Engineer: The target is the ferric uptake regulation protein from Bacillota: MAEYETKQKRILLDFLRAHPDRGFSVEELYSALCEAGPIEQVPGKSTIYRFIPKLVSEGLVKRFSGEHGRQFAYQIVSCDHCDAHLHLKCTACGGLYHMDHAVSERIMNEVLSRSNFSLDEKETVLFGVCNGCKERRKE
The starting nanobody is: QVQLQESGGGLVQAGGSLRLSCAASGNTFSLFIMGWYRQAPGKEREFVAAINSSGSAQYADSVKGRFTISRDNAKNTVYLQMNSLKPEDTAVYYCASEQTDYWGQGTQVTVSS

Backbone model:
Amino acid sequence: MAEYETKQKRILLDFLRAHPDRGFSVEELYSALCEAGPIEQVPGKSTIYRFIPKLVSEGLVKRFSGEHGRQFAYQIVSCDHCDAHLHLKCTACGGLYHMDHAVSERIMNEVLSRSNFSLDEKETVLFGVCNGCKERRKE
Amino acid sequence: QVQLQESGGGLVQAGGSLRLSCAASGNTFSLFIMGWYRQAPGKEREFVAAINSSGSAQYADSVKGRFTISRDNAKNTVYLQMNSLKPEDTAVYYCASEQTDYWGQGTQVTVSS
Repeated sequence: MAEYETKQKRILLDFLRAHPDRGFSVEELYSALCEAGPIEQVPGKSTIYRFIPKLVSEGLVKRFSGEHGRQFAYQIVSCDHCDAHLHLKCTACGGLYHMDHAVSERIMNEVLSRSNFSLDEKETVLFGVCNGCKERRKE
Repeated sequence: QVQLQESGGGLVQAGGSLRLSCAASGNTFSLFIMGWYRQAPGKEREFVAAINSSGSAQYADSVKGRFTISRDNAKNTVYLQMNSLKPEDTAVYYCASEQTDYWGQGTQVTVSS
């Protein structure tokens, strides 16, 4: 029983880690897993719905609003630890990065002190264009 | 093939209680991980609770301490006892079998303030 659940969690993580530049809805995750492997090894949608919140709370996966704001997308975080950092999403290449811890703390403290607002770091993603993509766009 | 039928939904005042039932047909019910999920209008379906074949349970953080999942393998039935209900618990509640990914039709729970 615990072995089965550990295997299902690993299948989800391994798939997300193979696609670090893309976010997936639960429906997209399920469809992509069905295309990639044997049906007997594919977690069902109910299993994915159950494990995704745990992966988010553990800081391994980031949740954000999809393109139309009707579904959440889930994307692997490219960092060793991620609960204490703000995250940056490049709209050009799709990469998801963590902001430096010290910088994240300063920004969260500035918003608290100047706007009387506590950022929810687990739910907050900053969208923009990374410097590499900006360099490619010149000229 | 597994068929799932939810029942026990209804209208209840905040702070009240409801007990949902999910009757399963099929010959492998006792081996399945069974779960409850819910979907409010305009929102994503979300996990509520699950119970494995040995009776070990898992809960979403939003319902811990208020909801209890249980199973009766002799009756092929899974229950969700919902206490201290809040308006944000209003949703259609679905029962699902995780190993086969079969879903029921859902039962409406409405919590009025």

Analyst: All structures and effects here come from comparing computer predictions of the interface, not from measurements.

Engineer: What does the first step, I33A+A57T, do to the nanobody?

Analyst: It is predicted to diminish binding sharply. Binder I33 rests against target Y4, while binder A57 has no lasting contact. The variant cannot be placed reliably, so lost packing is only a possible cause.

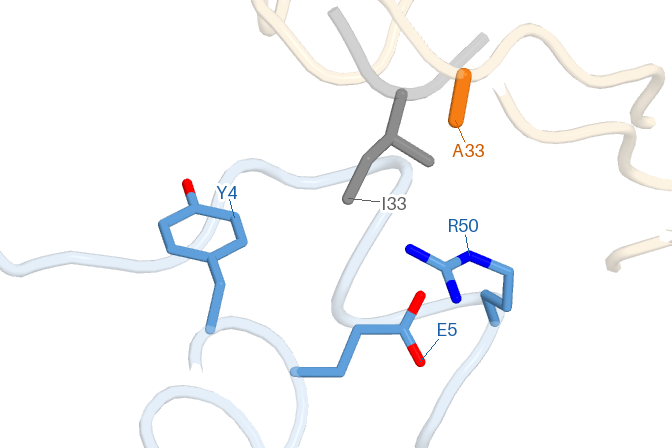
I33A is shown near target Y4, E5 and R50, with the old side chain gray, the new one orange and target residues blue. In every panel, a dashed line is a polar contact in that particular model; the discussion ignores those that don't recur across predictions.

Engineer: What about S53L+Q58L+D101I?

Analyst: The calculation strongly disfavors it. Binder Q58 hydrogen-bonds to target R50, and D101 in CDR3 to target S46 and the backbone of K45 and S46. The new placement is uncertain, but hydrocarbon side chains cannot make those bonds.

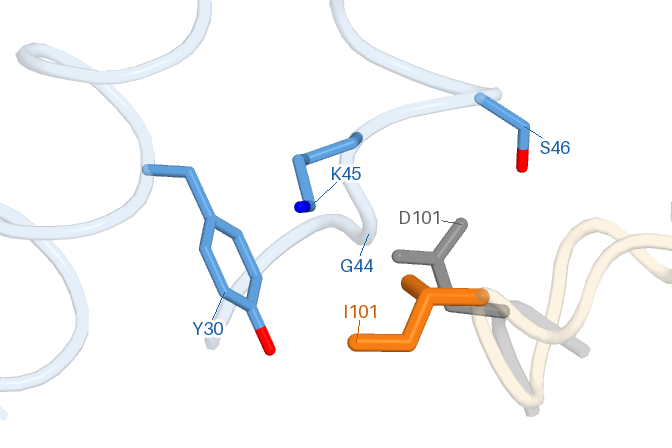
D101I is overlaid on the earlier pose beside target G44, K45 and S46.

Engineer: And A96L+D101N?

Analyst: Affinity is expected to fall steeply, and no dependable pose emerges. Binder D101 meets the start of a target helix, where backbone amides suit a negative charge that asparagine lacks. Leucine might also crowd target S46, which binder A96 only grazes.

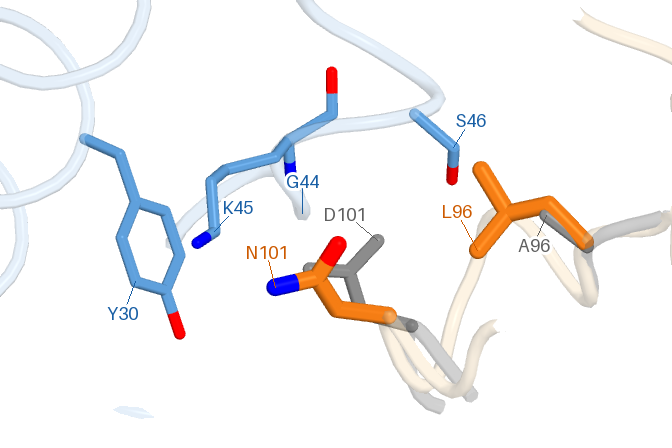
D101N and A96L are overlaid on the earlier pose near target K45 and S46.

Engineer: How does I33G+N52D+S54G fare?

Analyst: It is predicted to bind more weakly. Glycine removes the side chain that meets target Y4, and two new glycines may loosen the loops. Without a trustworthy pose, the cause stays open.

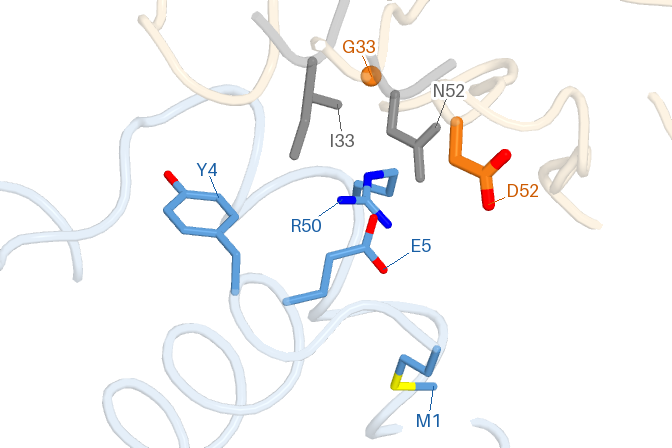
N52D and I33G appear with target M1, Y4, E5 and R50.

Engineer: What happens with I33Y+E98T+D101S?

Analyst: This step is expected to reduce affinity greatly. Binder E98 forms a salt bridge with target R50 and a hydrogen bond with target T47. Removing both CDR3 acids plausibly explains why the variant has no clear placement, though the bulky tyrosine could contribute.

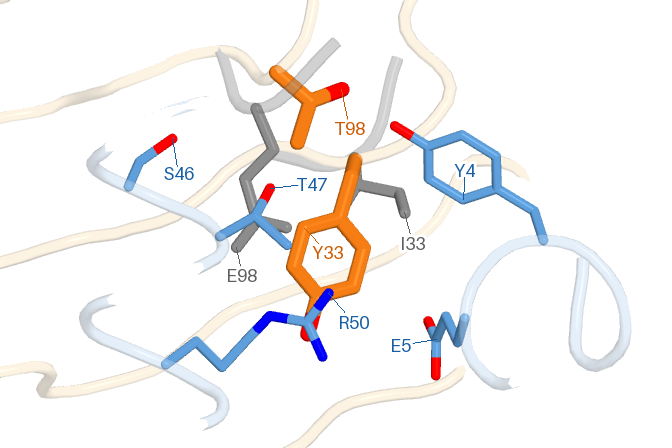
E98T and I33Y are overlaid on the earlier pose near target Y4, T47 and R50.

Engineer: And N52T+Q58N+D101Y?

Analyst: It is heavily disfavored by the calculation, with no reliable pose. Asparagine may fall short of target R50 and K54, which binder Q58 reaches, and tyrosine probably cannot reproduce the compact hydrogen bonding of binder D101.

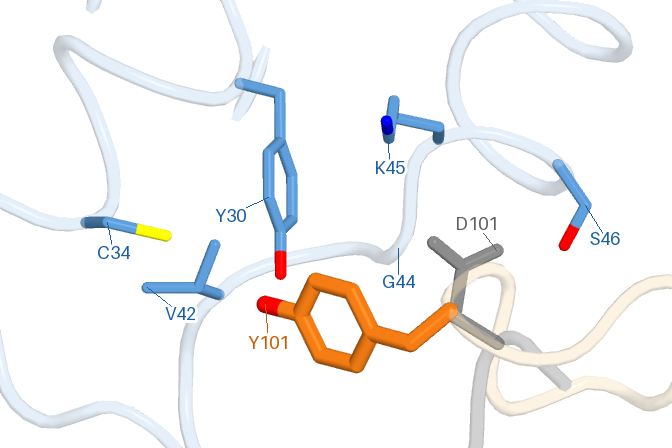
D101Y is overlaid on the earlier pose among target Y30, G44, K45 and S46.

Engineer: What does A96G+S97N+E98L do?

Analyst: Much weaker binding is predicted, and the new contacts are uncertain. Binder A96 and S97 merely brush target S46, so the likeliest cost is the salt bridge from binder E98 to target R50. The starting design remains the running best.

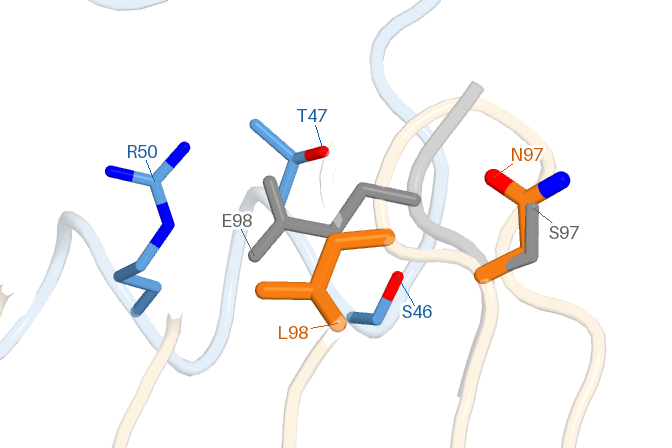
E98L and S97N are overlaid on the earlier pose by target S46, T47 and R50.

Engineer: How about I51F+N52D+T100G?

Analyst: It is predicted to boost binding greatly and becomes the running best. Binder positions 51 and 100 make no steady contact before or after. Binder N52 skims target M1, whereas D52 lies near target E5, normally an unfavorable pairing of charges. Binder Q58 also loses its packing against target R50. However, binder S53 now leans on target Y4 and hydrogen-bonds to target E5 through both backbone and side chain. The benefit may come from a repositioned CDR2, though no single replacement can be credited.

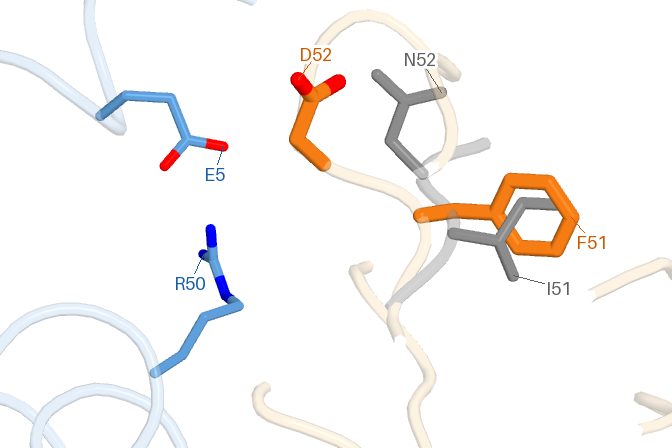
N52D and I51F appear near target E5 and R50, with the old binder overlaid on the new pose.

Engineer: What does I33A+A57T do on this background?

Analyst: Here it is expected to enhance affinity, and both replacements carry forward. Binder A33 gives up the packing against target Y4 and just reaches target R50, while binder T57 has no steady contact. Binder D52 now presses against target E5, and binder Q58 regains its packing on target R50 and bonds to its backbone. The same pair is disfavored on the starting design, so perhaps isoleucine becomes dispensable once binder S53 holds target Y4.

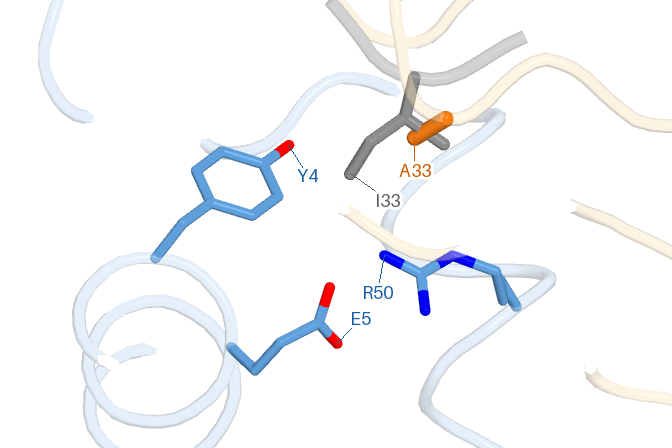
I33A is shown with target Y4, E5 and R50.

Engineer: And F32Y+S54D+Q99S?

Analyst: The calculation strongly disfavors it and gives no settled pose. Binder F32 lies against target Y4, where an added hydroxyl may fit poorly, and S54D adds another acid to the loop facing target E5. Binder Q99 has no steady contact to lose.

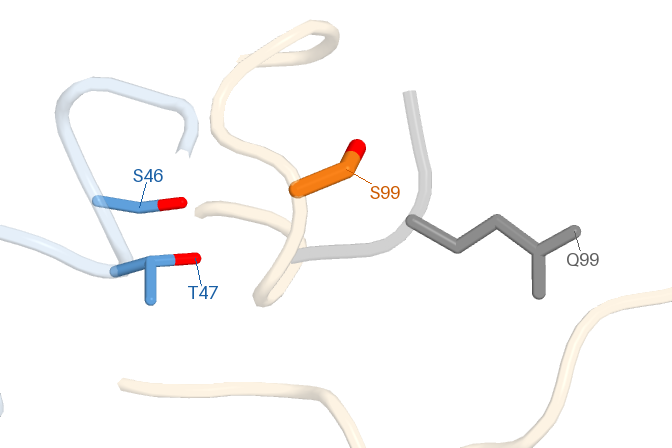
Q99S is overlaid on the earlier pose near target S46 and T47.

Engineer: What comes of S53K+D101P?

Analyst: Binding is predicted to diminish greatly. The pose shifts, and binder K53 bonds to the backbone of target E40, abandoning serine's contacts with target M1, Y4 and E5. Binder P101 only grazes target K45, with none of aspartate's hydrogen bonds. New packing elsewhere apparently cannot compensate.

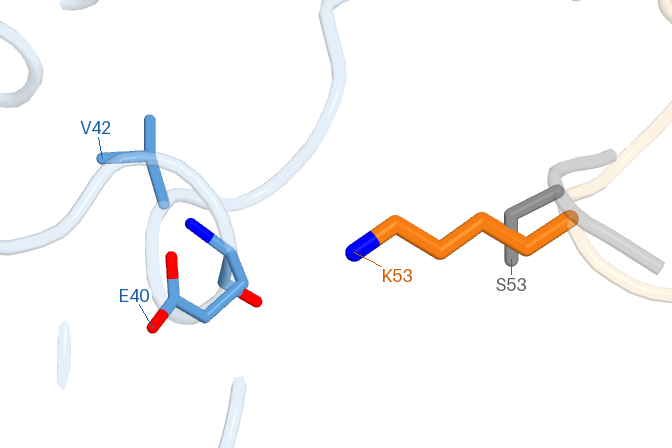
S53K appears by target E40 and V42, with the old binder overlaid on the new pose.

Engineer: And D52V+S54N+D101G?

Analyst: It is expected to reduce affinity markedly. No pose is dependable, but glycine has no side chain to bond with target K45 and S46, and valine may disturb CDR2 beside target E5.

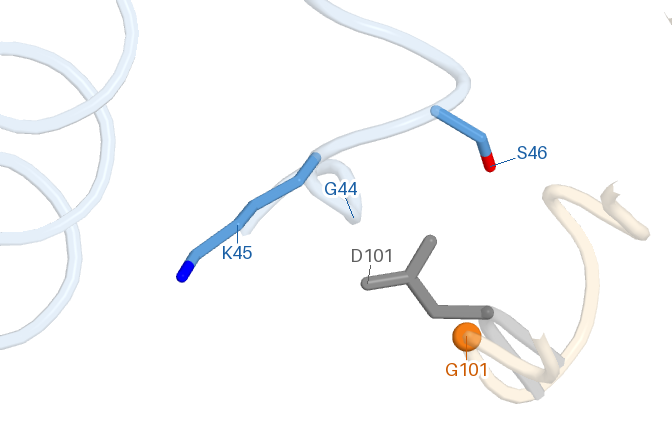
D101G is overlaid on the earlier pose beside target G44, K45 and S46.

Engineer: How does S53W+Q58Y compare?

Analyst: It is predicted to bind far more weakly. Both replacements put large rings where binder side chains make hydrogen bonds, S53 to target M1 and E5, and Q58 to target R50. Crowding and lost bonds are plausible, although the variant's placement is unresolved.

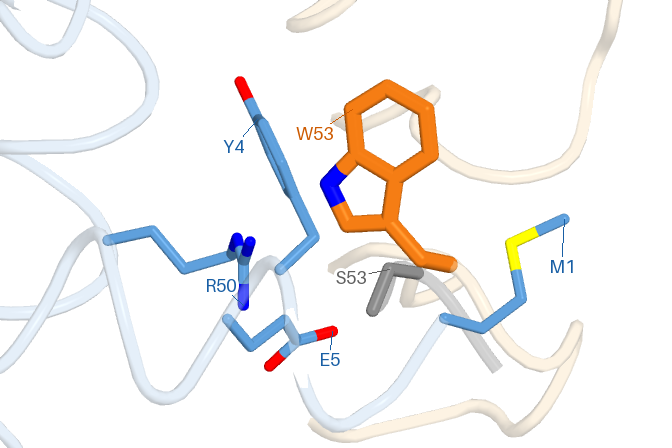
S53W is shown with target M1, Y4, E5 and R50.

Engineer: What about F32L+A33V+D101Y?

Analyst: This step is strongly disfavored by the calculation and yields no credible pose. Losing binder D101 is again a likely cause, though the CDR1 replacements could also upset packing near target Y4 and R50.

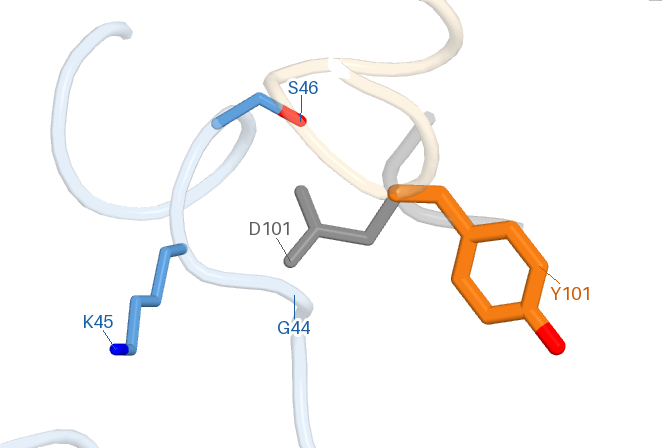
D101Y is overlaid on the earlier pose near target G44, K45 and S46.

Engineer: And D52S+S54Y?

Analyst: A large drop in affinity is expected. Binder S52 removes the like-charge pairing with target E5 but hardly touches it, and binder Q58 loses target K54. Meanwhile, binder Y54 settles against target M1 and A2, and binder E44 gains contacts with target F72 and Y74. These contacts do not explain so large a drop.

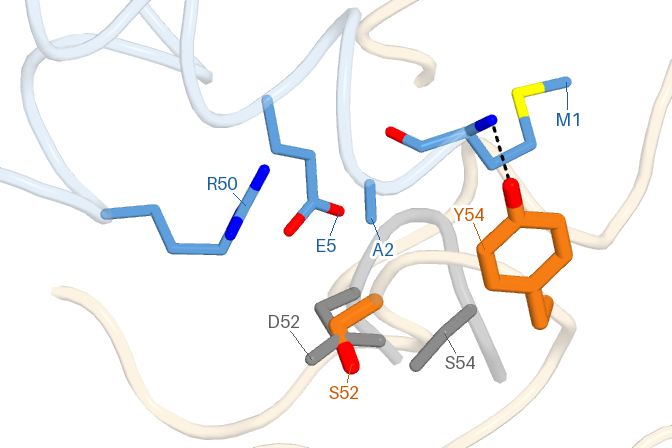
D52S and S54Y appear with target M1, A2, E5 and R50.

Engineer: What does A33P+S54A+S56T do?

Analyst: It is predicted to bind more tightly and becomes the running best. Binder P33 nestles against target Y4 and R50, where alanine only brushes R50, although binder F32 loses its contact with Y4. Binder position 54 still skims target M1, and 56 stays unengaged. Proline's compact ring is the likeliest contributor, but it is not tested alone.

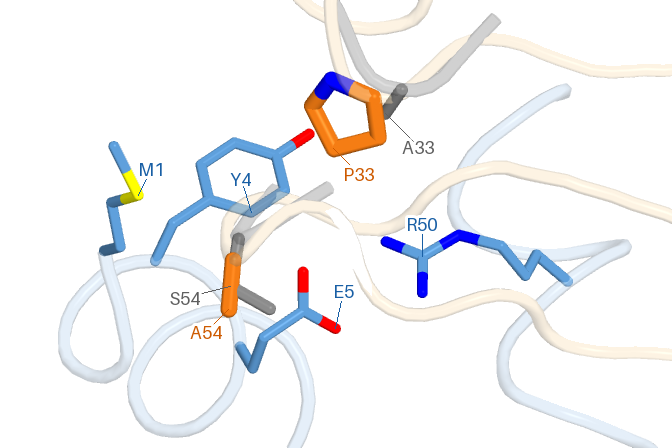
A33P and S54A appear with target M1, Y4, E5 and R50.

Engineer: Which design is best overall?

Analyst: The one carrying I33P+I51F+N52D+S54A+S56T+A57T+T100G, which has a confidently modelled interface and is predicted to bind far more tightly than the start. Its sequence is: QVQLQESGGGLVQAGGSLRLSCAASGNTFSLFPMGWYRQAPGKEREFVAAFDSAGTTQYADSVKGRFTISRDNAKNTVYLQMNSLKPEDTAVYYCASEQGDYWGQGTQVTVSS

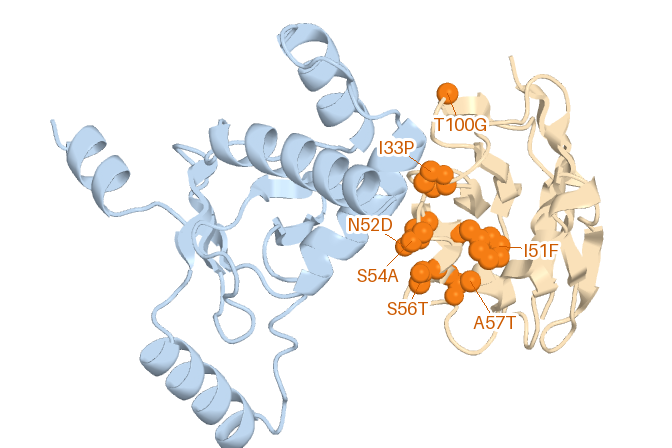
The whole final complex shows the target in pale blue, the binder in pale orange and side chains that differ from the start as orange spheres.

Engineer: What does this target want from a binder?

Analyst: The predictions favor two acids in CDR3: D101 for the backbone of target K45 and S46, and E98 for target R50, T47 and Y4. In CDR2, they favor a small polar S53 against target M1, Y4 and E5, a longer polar Q58 reaching target R50 and K54, and D52 despite its acidic neighbor. Once that loop is engaged, a compact alanine or proline suits binder position 33. Framework Y37, E44, R45, F47 and W103 cover target S46, Y49 and R50, though no step varies them.

The calculation disfavors designs that remove either CDR3 acid, replace binder Q58 or put bulky side chains at binder positions 53 and 54. Because replacements always come in groups, each of these preferences is an inference and may depend on the surrounding sequence.